The target is an Imm8 family immunity protein from Pirellulaceae: MRAEIHHLESNDHVDWNAFLQYQSPDPYDDFGWFHLTVGATDVLGGNDFQVCVATPRAVGRIKHDKFVPGILVDQYDAATVEKAIRDRVESVCGHSWEELVGQLRVFMQWEYEGMAGS

The starting binder is a nanobody, numbered sequentially along its chain: QVQLQESGGGLVQAGGSLRLSCAASGRTESSPFMGWFRQAPGKEREFVAAVTWDDGKTYYADSVKGRFTISRDNAKNTVFLQMNSLKPEDTAVYYCAGFFASTSSSGGPENNYWGKGTQVTVSS

Predicted structure:
């Protein structure tokens, strides 16, 4: 089975169209948070995930030890960011939903993070 | 607990070379990327180089392009920084950084890991 994006939104904009029109003041030094609903073919429903997309310069500028850029881009523009998210998520394949989630959690925050046991 | 250990710093003359290593220990197998940052006295920490784990794509600050090369050991979460044609302006503490997804139940506060740093001093 393969991961499918059922919903994608920017946490920093009122809706997706607003993000698509966003022009970064410095596209080489920017970052943003995104919310995804991810499912798979032949699986009802999906789970929620969040991911930070950043340029490498933004990573060095961000002084929060508590968040993880999951995806790097050369330039922070809407088309590049959307493609990077879709390409990375839709490359995830596995034999079960649990296997897909295990791979997705490498670079995204899962809504059930910390409930799977220690 | 992820711990990052830098090595390879030291004193070198301008035009010389150094190779930095960063080895990660602990729960490290799932890092989306690792990188190097540096901080000179009185300046903010700045990006130097990064490599993504999934496709091996590399990123460099303009000030080091053509002189520095980042690489990784695919069998380990280990990155190297080959620094050639060193200049006095490269003098700084060099930090390794790794970015690892949390697996803790509490939504643990630390997903970014920084090494303690290694001093690089380039004399004229």
């Amino acid at each position: 089975m393969r991961a499918e994006i059922h919903h994608l939104e920017s946490n920093d904009h009122v809706d997706w169209n607003a993000f698509l029109q966003y022009q970064s003041p410095d596209p080489y030094d920017d970052f943003g948070w995104f919310h995804l609903t991810v499912g798979a073919t032949d699986v009802l429903g999906g789970n929620d995930f969040q991911v930070c997309v950043a340029t490498p310069r933004a990573v060095g500028r961000i002084k929060h030890d508590k968040f993880v850029p999951g995806i790097l881009v050369d330039q922070y523009d809407a088309a590049t960011v959307e493609k990077a998210i879709r390409d990375r998520v839709e490359s995830v394949c596995g034999h079960s939903w649990e296997e897909l989630v295990g791979q997705l959690r490498v670079f995204m925050q899962w809504e059930y993070e910390g409930m799977a046991g220690s | 607990q992820v711990q990052l250990q830098e090595s390879g710093g030291g004193l070198v003359q301008a035009g010389g070379s150094l190779r930095l290593s960063c080895a990660a220990s602990g729960r490290t197998e799932s890092s989306p990327f690792m990188g190097w940052f540096r901080q000179a006295p009185g300046k903010e920490r700045e990006f130097v180089a990064a490599v993504t784990w999934d496709d091996g794509k590399t990123y460099y600050a303009d000030s080091v392009k053509g002189r520095f090369t980042i690489s990784r050991d695919n069998a380990k979460n280990t990155v190297f920084l080959q620094m050639n044609s060193l200049k006095p302006e490269d003098t700084a503490v060099y930090y390794c950084a790794g970015f690892f997804a949390s697996t803790s139940s509490s939504g643990g506060p630390e997903n970014n890991y920084w090494g303690k740093g290694t001093q690089v001093t380039v004399s004229s």

Every structure and binding outcome here comes from computation rather than experiment.

The first step makes the mutation N111L in the binder's CDR3, where the asparagine rests against target V68. Predicted affinity decreases relative to the starting design, which remains the template. The variant cannot be placed reliably on the target, so its contacts offer no explanation.

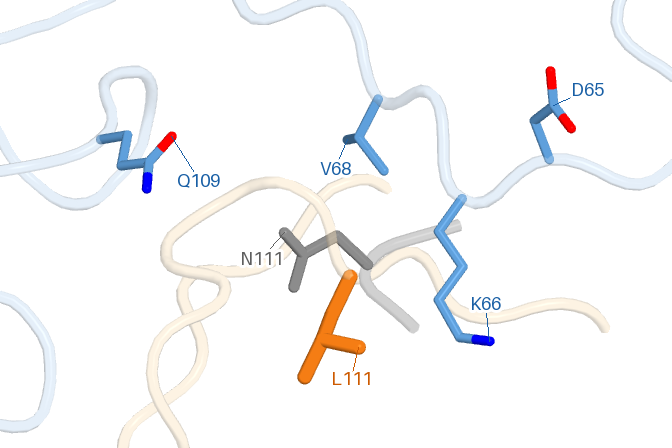
N111L near target D65, K66 and V68, with the old side chain gray, the new one orange and target residues blue. Here and below, any dashes link polar atoms that lie close in one sampled model; only those that persist from model to model count as bonds in the text.

Next comes F33Y in CDR1, whose phenylalanine lies against target V59, P69 and L72. The modelled complex is likely looser than the template's. No dependable pose emerges, though the added hydroxyl may be hard to accommodate in these nonpolar surroundings while the rest of the loop is unchanged.

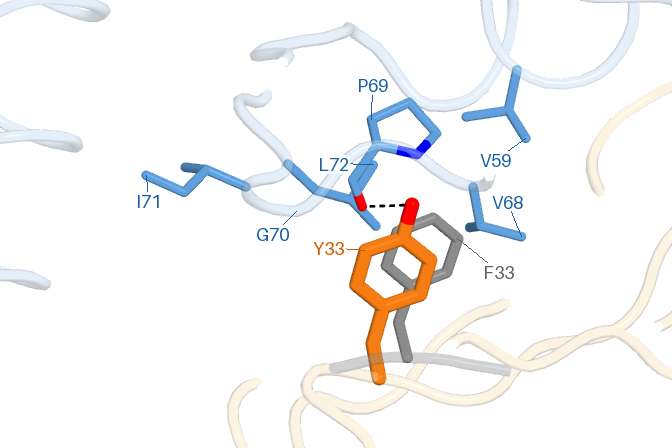
F33Y near target V59, P69 and L72.

In CDR2, Y59I replaces a tyrosine that meets target P56, L72 and D74. With this mutation the predicted complex weakens. The binding mode becomes uncertain, and a short, branched side chain probably cannot cover the surface that the ring spans.

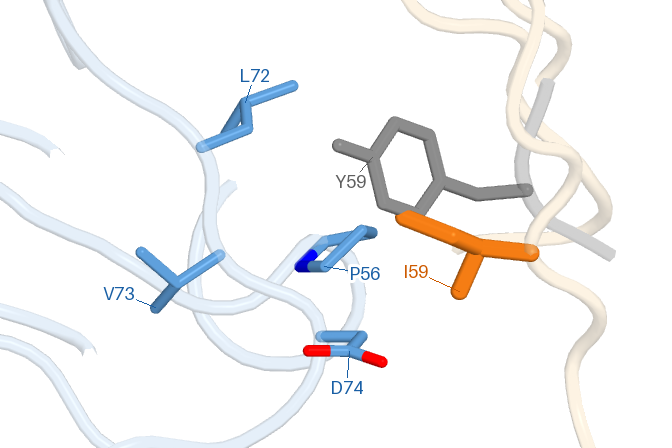
Y59I near target P56, L72 and D74.

The following step combines T52L and Y59R in CDR2 with F99H in CDR3. Beside the tyrosine's patch, binder T52 touches target L72, and binder F99 touches target V59 and P69. In a word, the prediction is worse. No reliable pose is found. Putting polar groups in place of both aromatic residues may cost hydrophobic contact, but the mutations cannot be judged separately.

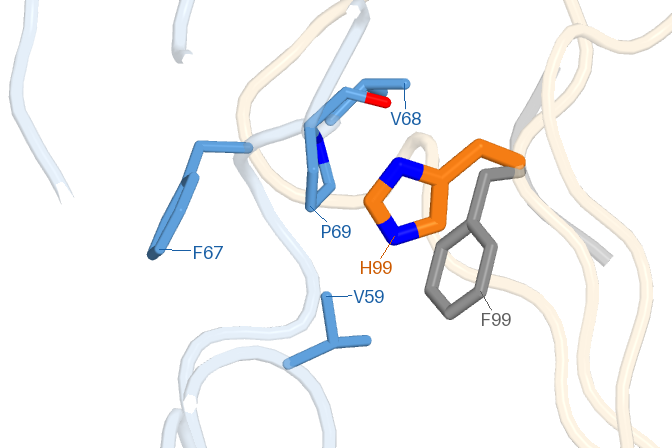
F99H near target V59, V68 and P69.

Still on the starting design, P32L and F33Y in CDR1 are joined by P109E in CDR3. Binder P32 touches target G70, F33 sits on its nonpolar patch, and P109 touches target K66. What follows is a large predicted gain in binding, and this variant becomes the template.

Binder L32 reaches target V106 and F107. Y33 stays against target V59 and L72 and hydrogen bonds to the backbone of P69, while binder E109 has no steady partner. Binder S30, F37 and S105 lose their contacts with target V106, V59 and G114, respectively. Since F33Y alone was unfavorable, its effect may depend on the accompanying mutations. The leucine's new hydrophobic contact is a plausible source of the gain, though this step does not isolate it.

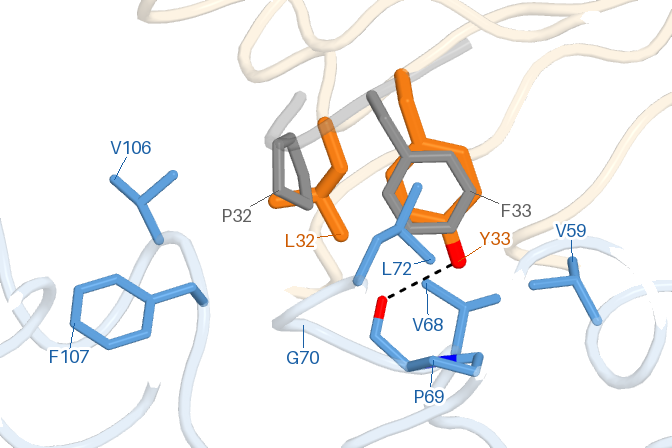
P32L and F33Y near target V59, P69, L72, V106 and F107.

S105D alters a CDR3 serine that now has no lasting contact with the target. The mutation is predicted to do essentially nothing to binding and is not kept. The aspartate finds no partner either, so its charge presumably faces solvent.

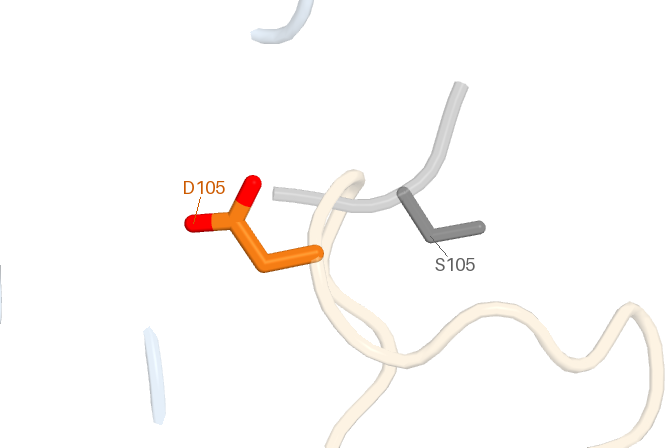
S105D, with no target residue close enough to be drawn.

L32V shortens the CDR1 leucine lying against target V106 and F107. Predicted affinity falls far below the template's. The variant has no trustworthy pose. Valine is also hydrophobic, so the loss suggests that this position needs leucine's reach or shape.

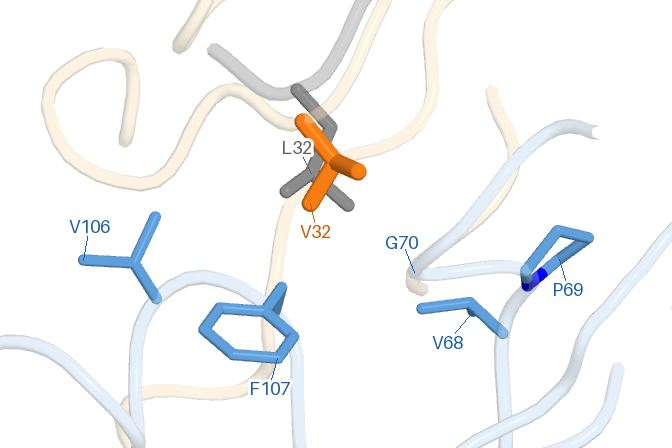
L32V near target V68, V106 and F107.

In CDR3, N112K replaces an asparagine that only grazes target V68. The modelled complex is likely tighter, and the variant becomes the template. The lysine lies against target V68 and hydrogen bonds to the backbone of I62. Its long chain probably suits this loop by offering both a nonpolar flank and a hydrogen bond donor at the tip.

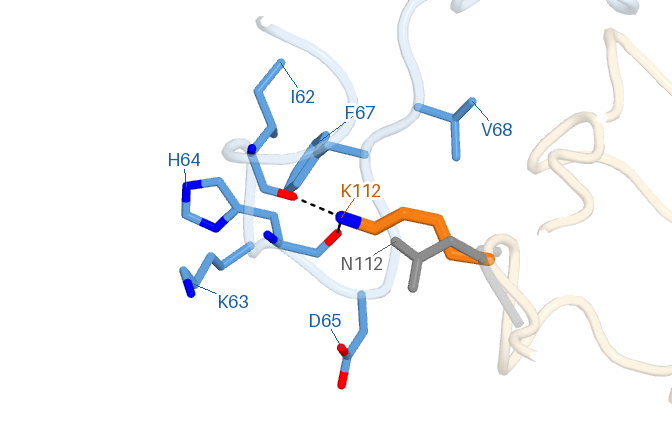
N112K near target I62, H64, D65 and V68.

The next step introduces L32I, T52V and F99S together. In the template, binder L32 touches target V68, V106 and F107, T52 brushes target L72, and F99 covers target V59 and V68. The predicted complex weakens sharply. No reliable pose remains, and blame cannot be assigned. Serine gives up a large hydrophobic surface, while isoleucine, like valine, branches close to the backbone and may fit position 32 poorly.

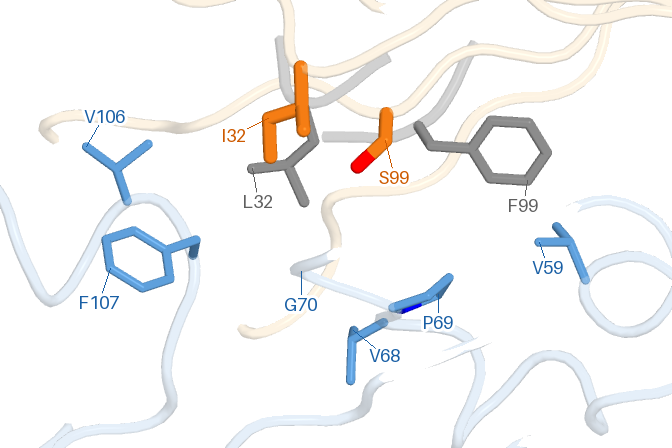
L32I and F99S near target V59, V68, V106 and F107.

S30I and S31I replace neighboring CDR1 serines, neither in steady contact with the target. The prediction is better, and both mutations enter the template. Binder I30 settles against target V106, while I31 makes no lasting contact. Extra hydrophobic cover for that valine is the likely benefit, although neither mutation is tested alone.

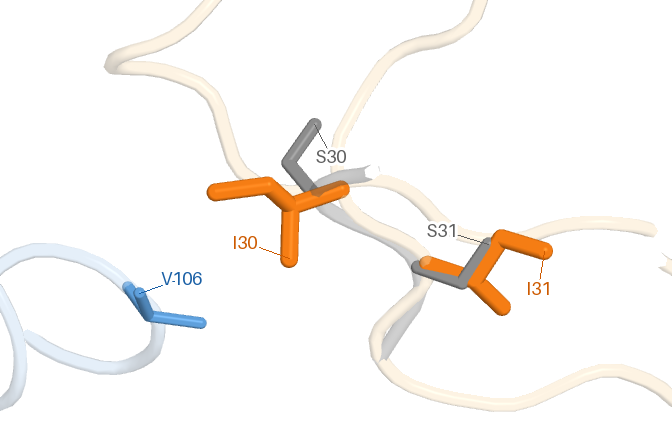
S30I and S31I near target V106.

T103Y enlarges a CDR3 threonine at the fringe of target R105 and E113. There is no net effect on predicted binding, and the template stands. The tyrosine lies against target R105, V106 and E113, but binder N111 loses its contact with target K66. The changes may offset each other, and a larger footprint need not mean a better complex.

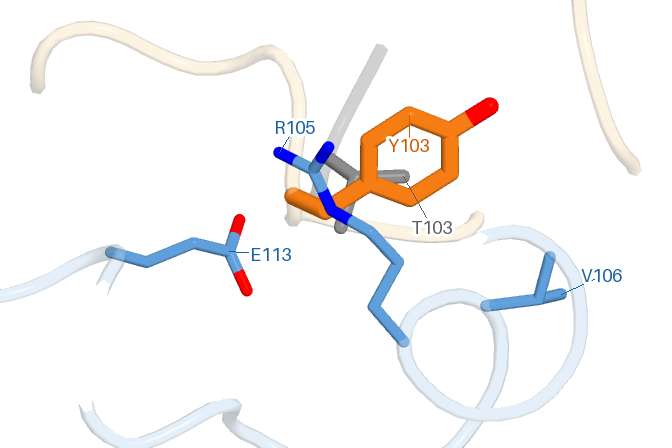
T103Y near target R105, V106 and E113.

N111L is now tried on the current template. Here the asparagine touches target K66 and hydrogen bonds to its backbone, while its own backbone bonds to that of target D65. Predicted binding is about unchanged, and the mutation is set aside. Leucine keeps the D65 bond and the K66 contact but loses the bond to K66, and binder K112 gains one to the backbone of target H64. This exchange may explain why a mutation unfavorable in the starting design is tolerated here.

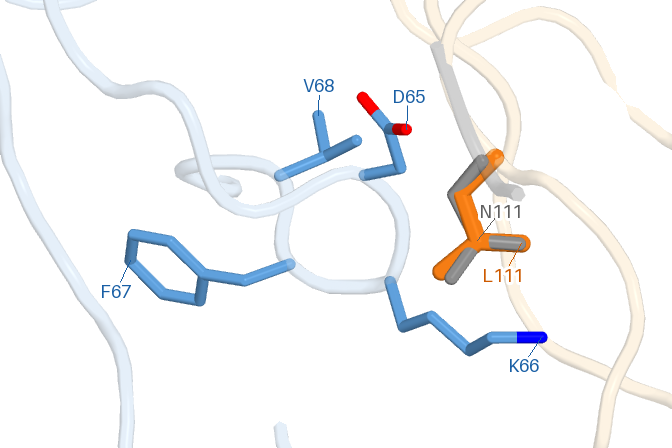
N111L near target D65, K66, F67 and V68.

E110R reverses the charge of a CDR3 glutamate that only skims target D65. Predicted affinity increases, making this variant the template. The pose shifts, and the arginine lies against target V68 while hydrogen bonding to Q109 and to the backbones of R105 and M108.

Elsewhere, binder D54 gains contact with target R88, and binder G108 and K112 form hydrogen bonds with target E113 and the H64 backbone, respectively. Binder N111 lets go of target D65 and K66. Arginine's length and multiple donors probably suit the backbone oxygens here, to which glutamate cannot donate.

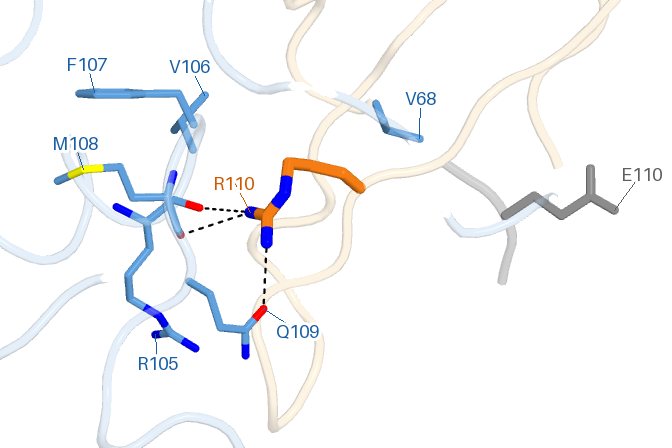
E110R near target V68, R105, M108 and Q109.

R110D puts a short acidic side chain in place of that arginine, with its links to target V68, R105, M108 and Q109. The modelled complex is likely looser than the template's. The aspartate has no steady partner, the pose shifts, and the contacts just gained by binder D54, G108 and K112 disappear. This supports the inference that the arginine holds the wider arrangement in place.

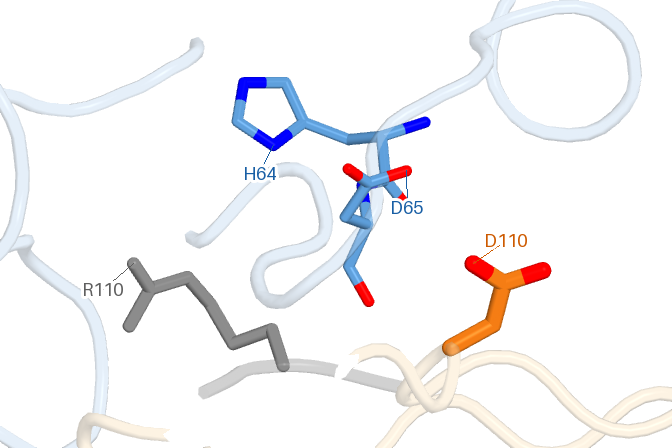
R110D near target H64 and D65.

Y33D and Y59M remove tyrosines from CDR1 and CDR2. Binder Y33 touches target L72 and bonds to the P69 backbone, while binder Y59 spans target P56, L72, V73 and D74 and bonds to the L72 backbone. The predicted complex weakens greatly. The variant cannot be positioned with confidence. Losing both rings around target L72, along with their hydrogen bonds, is a likely cause, though the share of each is unknown.

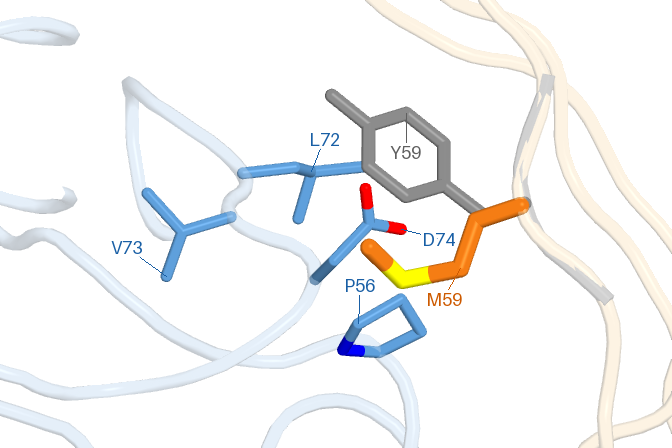
Y59M near target P56, L72, V73 and D74.

Another step combines T52V, R110E and N111L. Binder T52 rests on target L72, R110 holds its hydrogen bond network, and N111 only brushes target V68. The prediction is worse, so the template is retained.

In a shifted pose, binder V52 scarcely reaches target L72 and E110 merely grazes target D65. Binder L111 meets target K66 and F67, and Y33 regains target V59, but the same D54, G108 and K112 contacts vanish as with R110D. That resemblance points to the loss of arginine, although the other mutations may contribute.

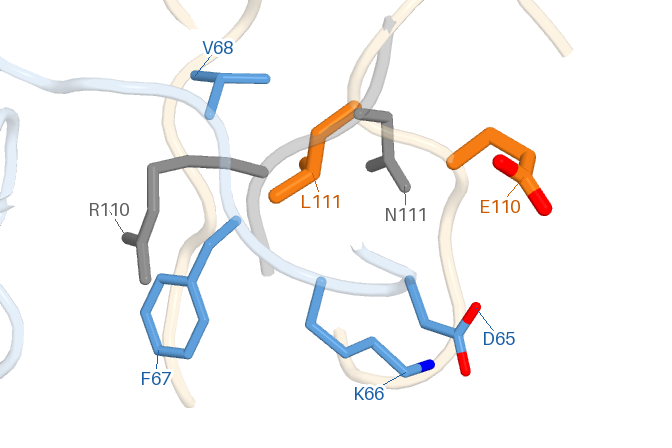
R110E and N111L near target D65, K66, F67 and V68.

The best design carries S30I, S31I, P32L, F33Y, P109E, E110R and N112K. It has a confidently modelled interface and is predicted to bind far better than the start. Its sequence is: QVQLQESGGGLVQAGGSLRLSCAASGRTEIILYMGWFRQAPGKEREFVAAVTWDDGKTYYADSVKGRFTISRDNAKNTVFLQMNSLKPEDTAVYYCAGFFASTSSSGGERNKYWGKGTQVTVSS

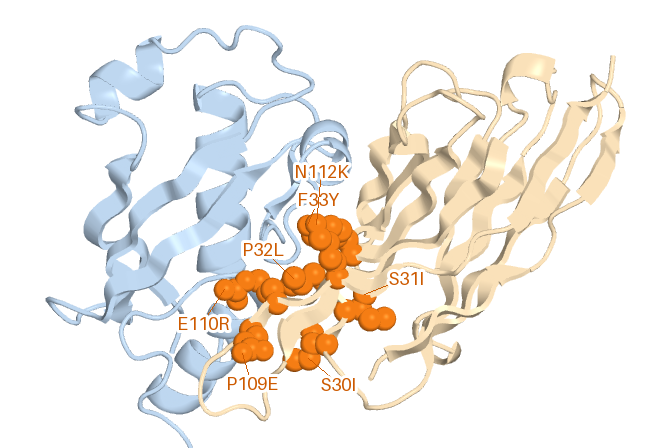
The final complex, with the target pale blue, the binder pale orange and side chains that differ from the start as orange spheres.

For this target, the predictions favor hydrophobic cover of V106 and F107, supplied by leucine at binder position 32 with isoleucine at 30 beside it. Around target L72 they favor tyrosines at binder 33 and 59, which pair ring contact with hydrogen bonds to the backbone, although Y33 appears favorable only alongside other mutations. Long, basic donors are preferred at binder 110 and 112, where arginine and lysine lie against target V68 and reach the backbone beyond it.

Binder F99 on target V59 and V68 and binder T52 on target L72 seem worth keeping, though they are changed only in combinations. The framework contacts of binder F37 and F47 persist untested, as do the salt bridges from binder D54 to target R88 and binder K57 to target D74. The predictions argue against valine, and perhaps isoleucine, at binder 32, against losing the ring at 59, and against acids at 110. The mutations tried at binder 103, 105 and 111 bring no predicted gain.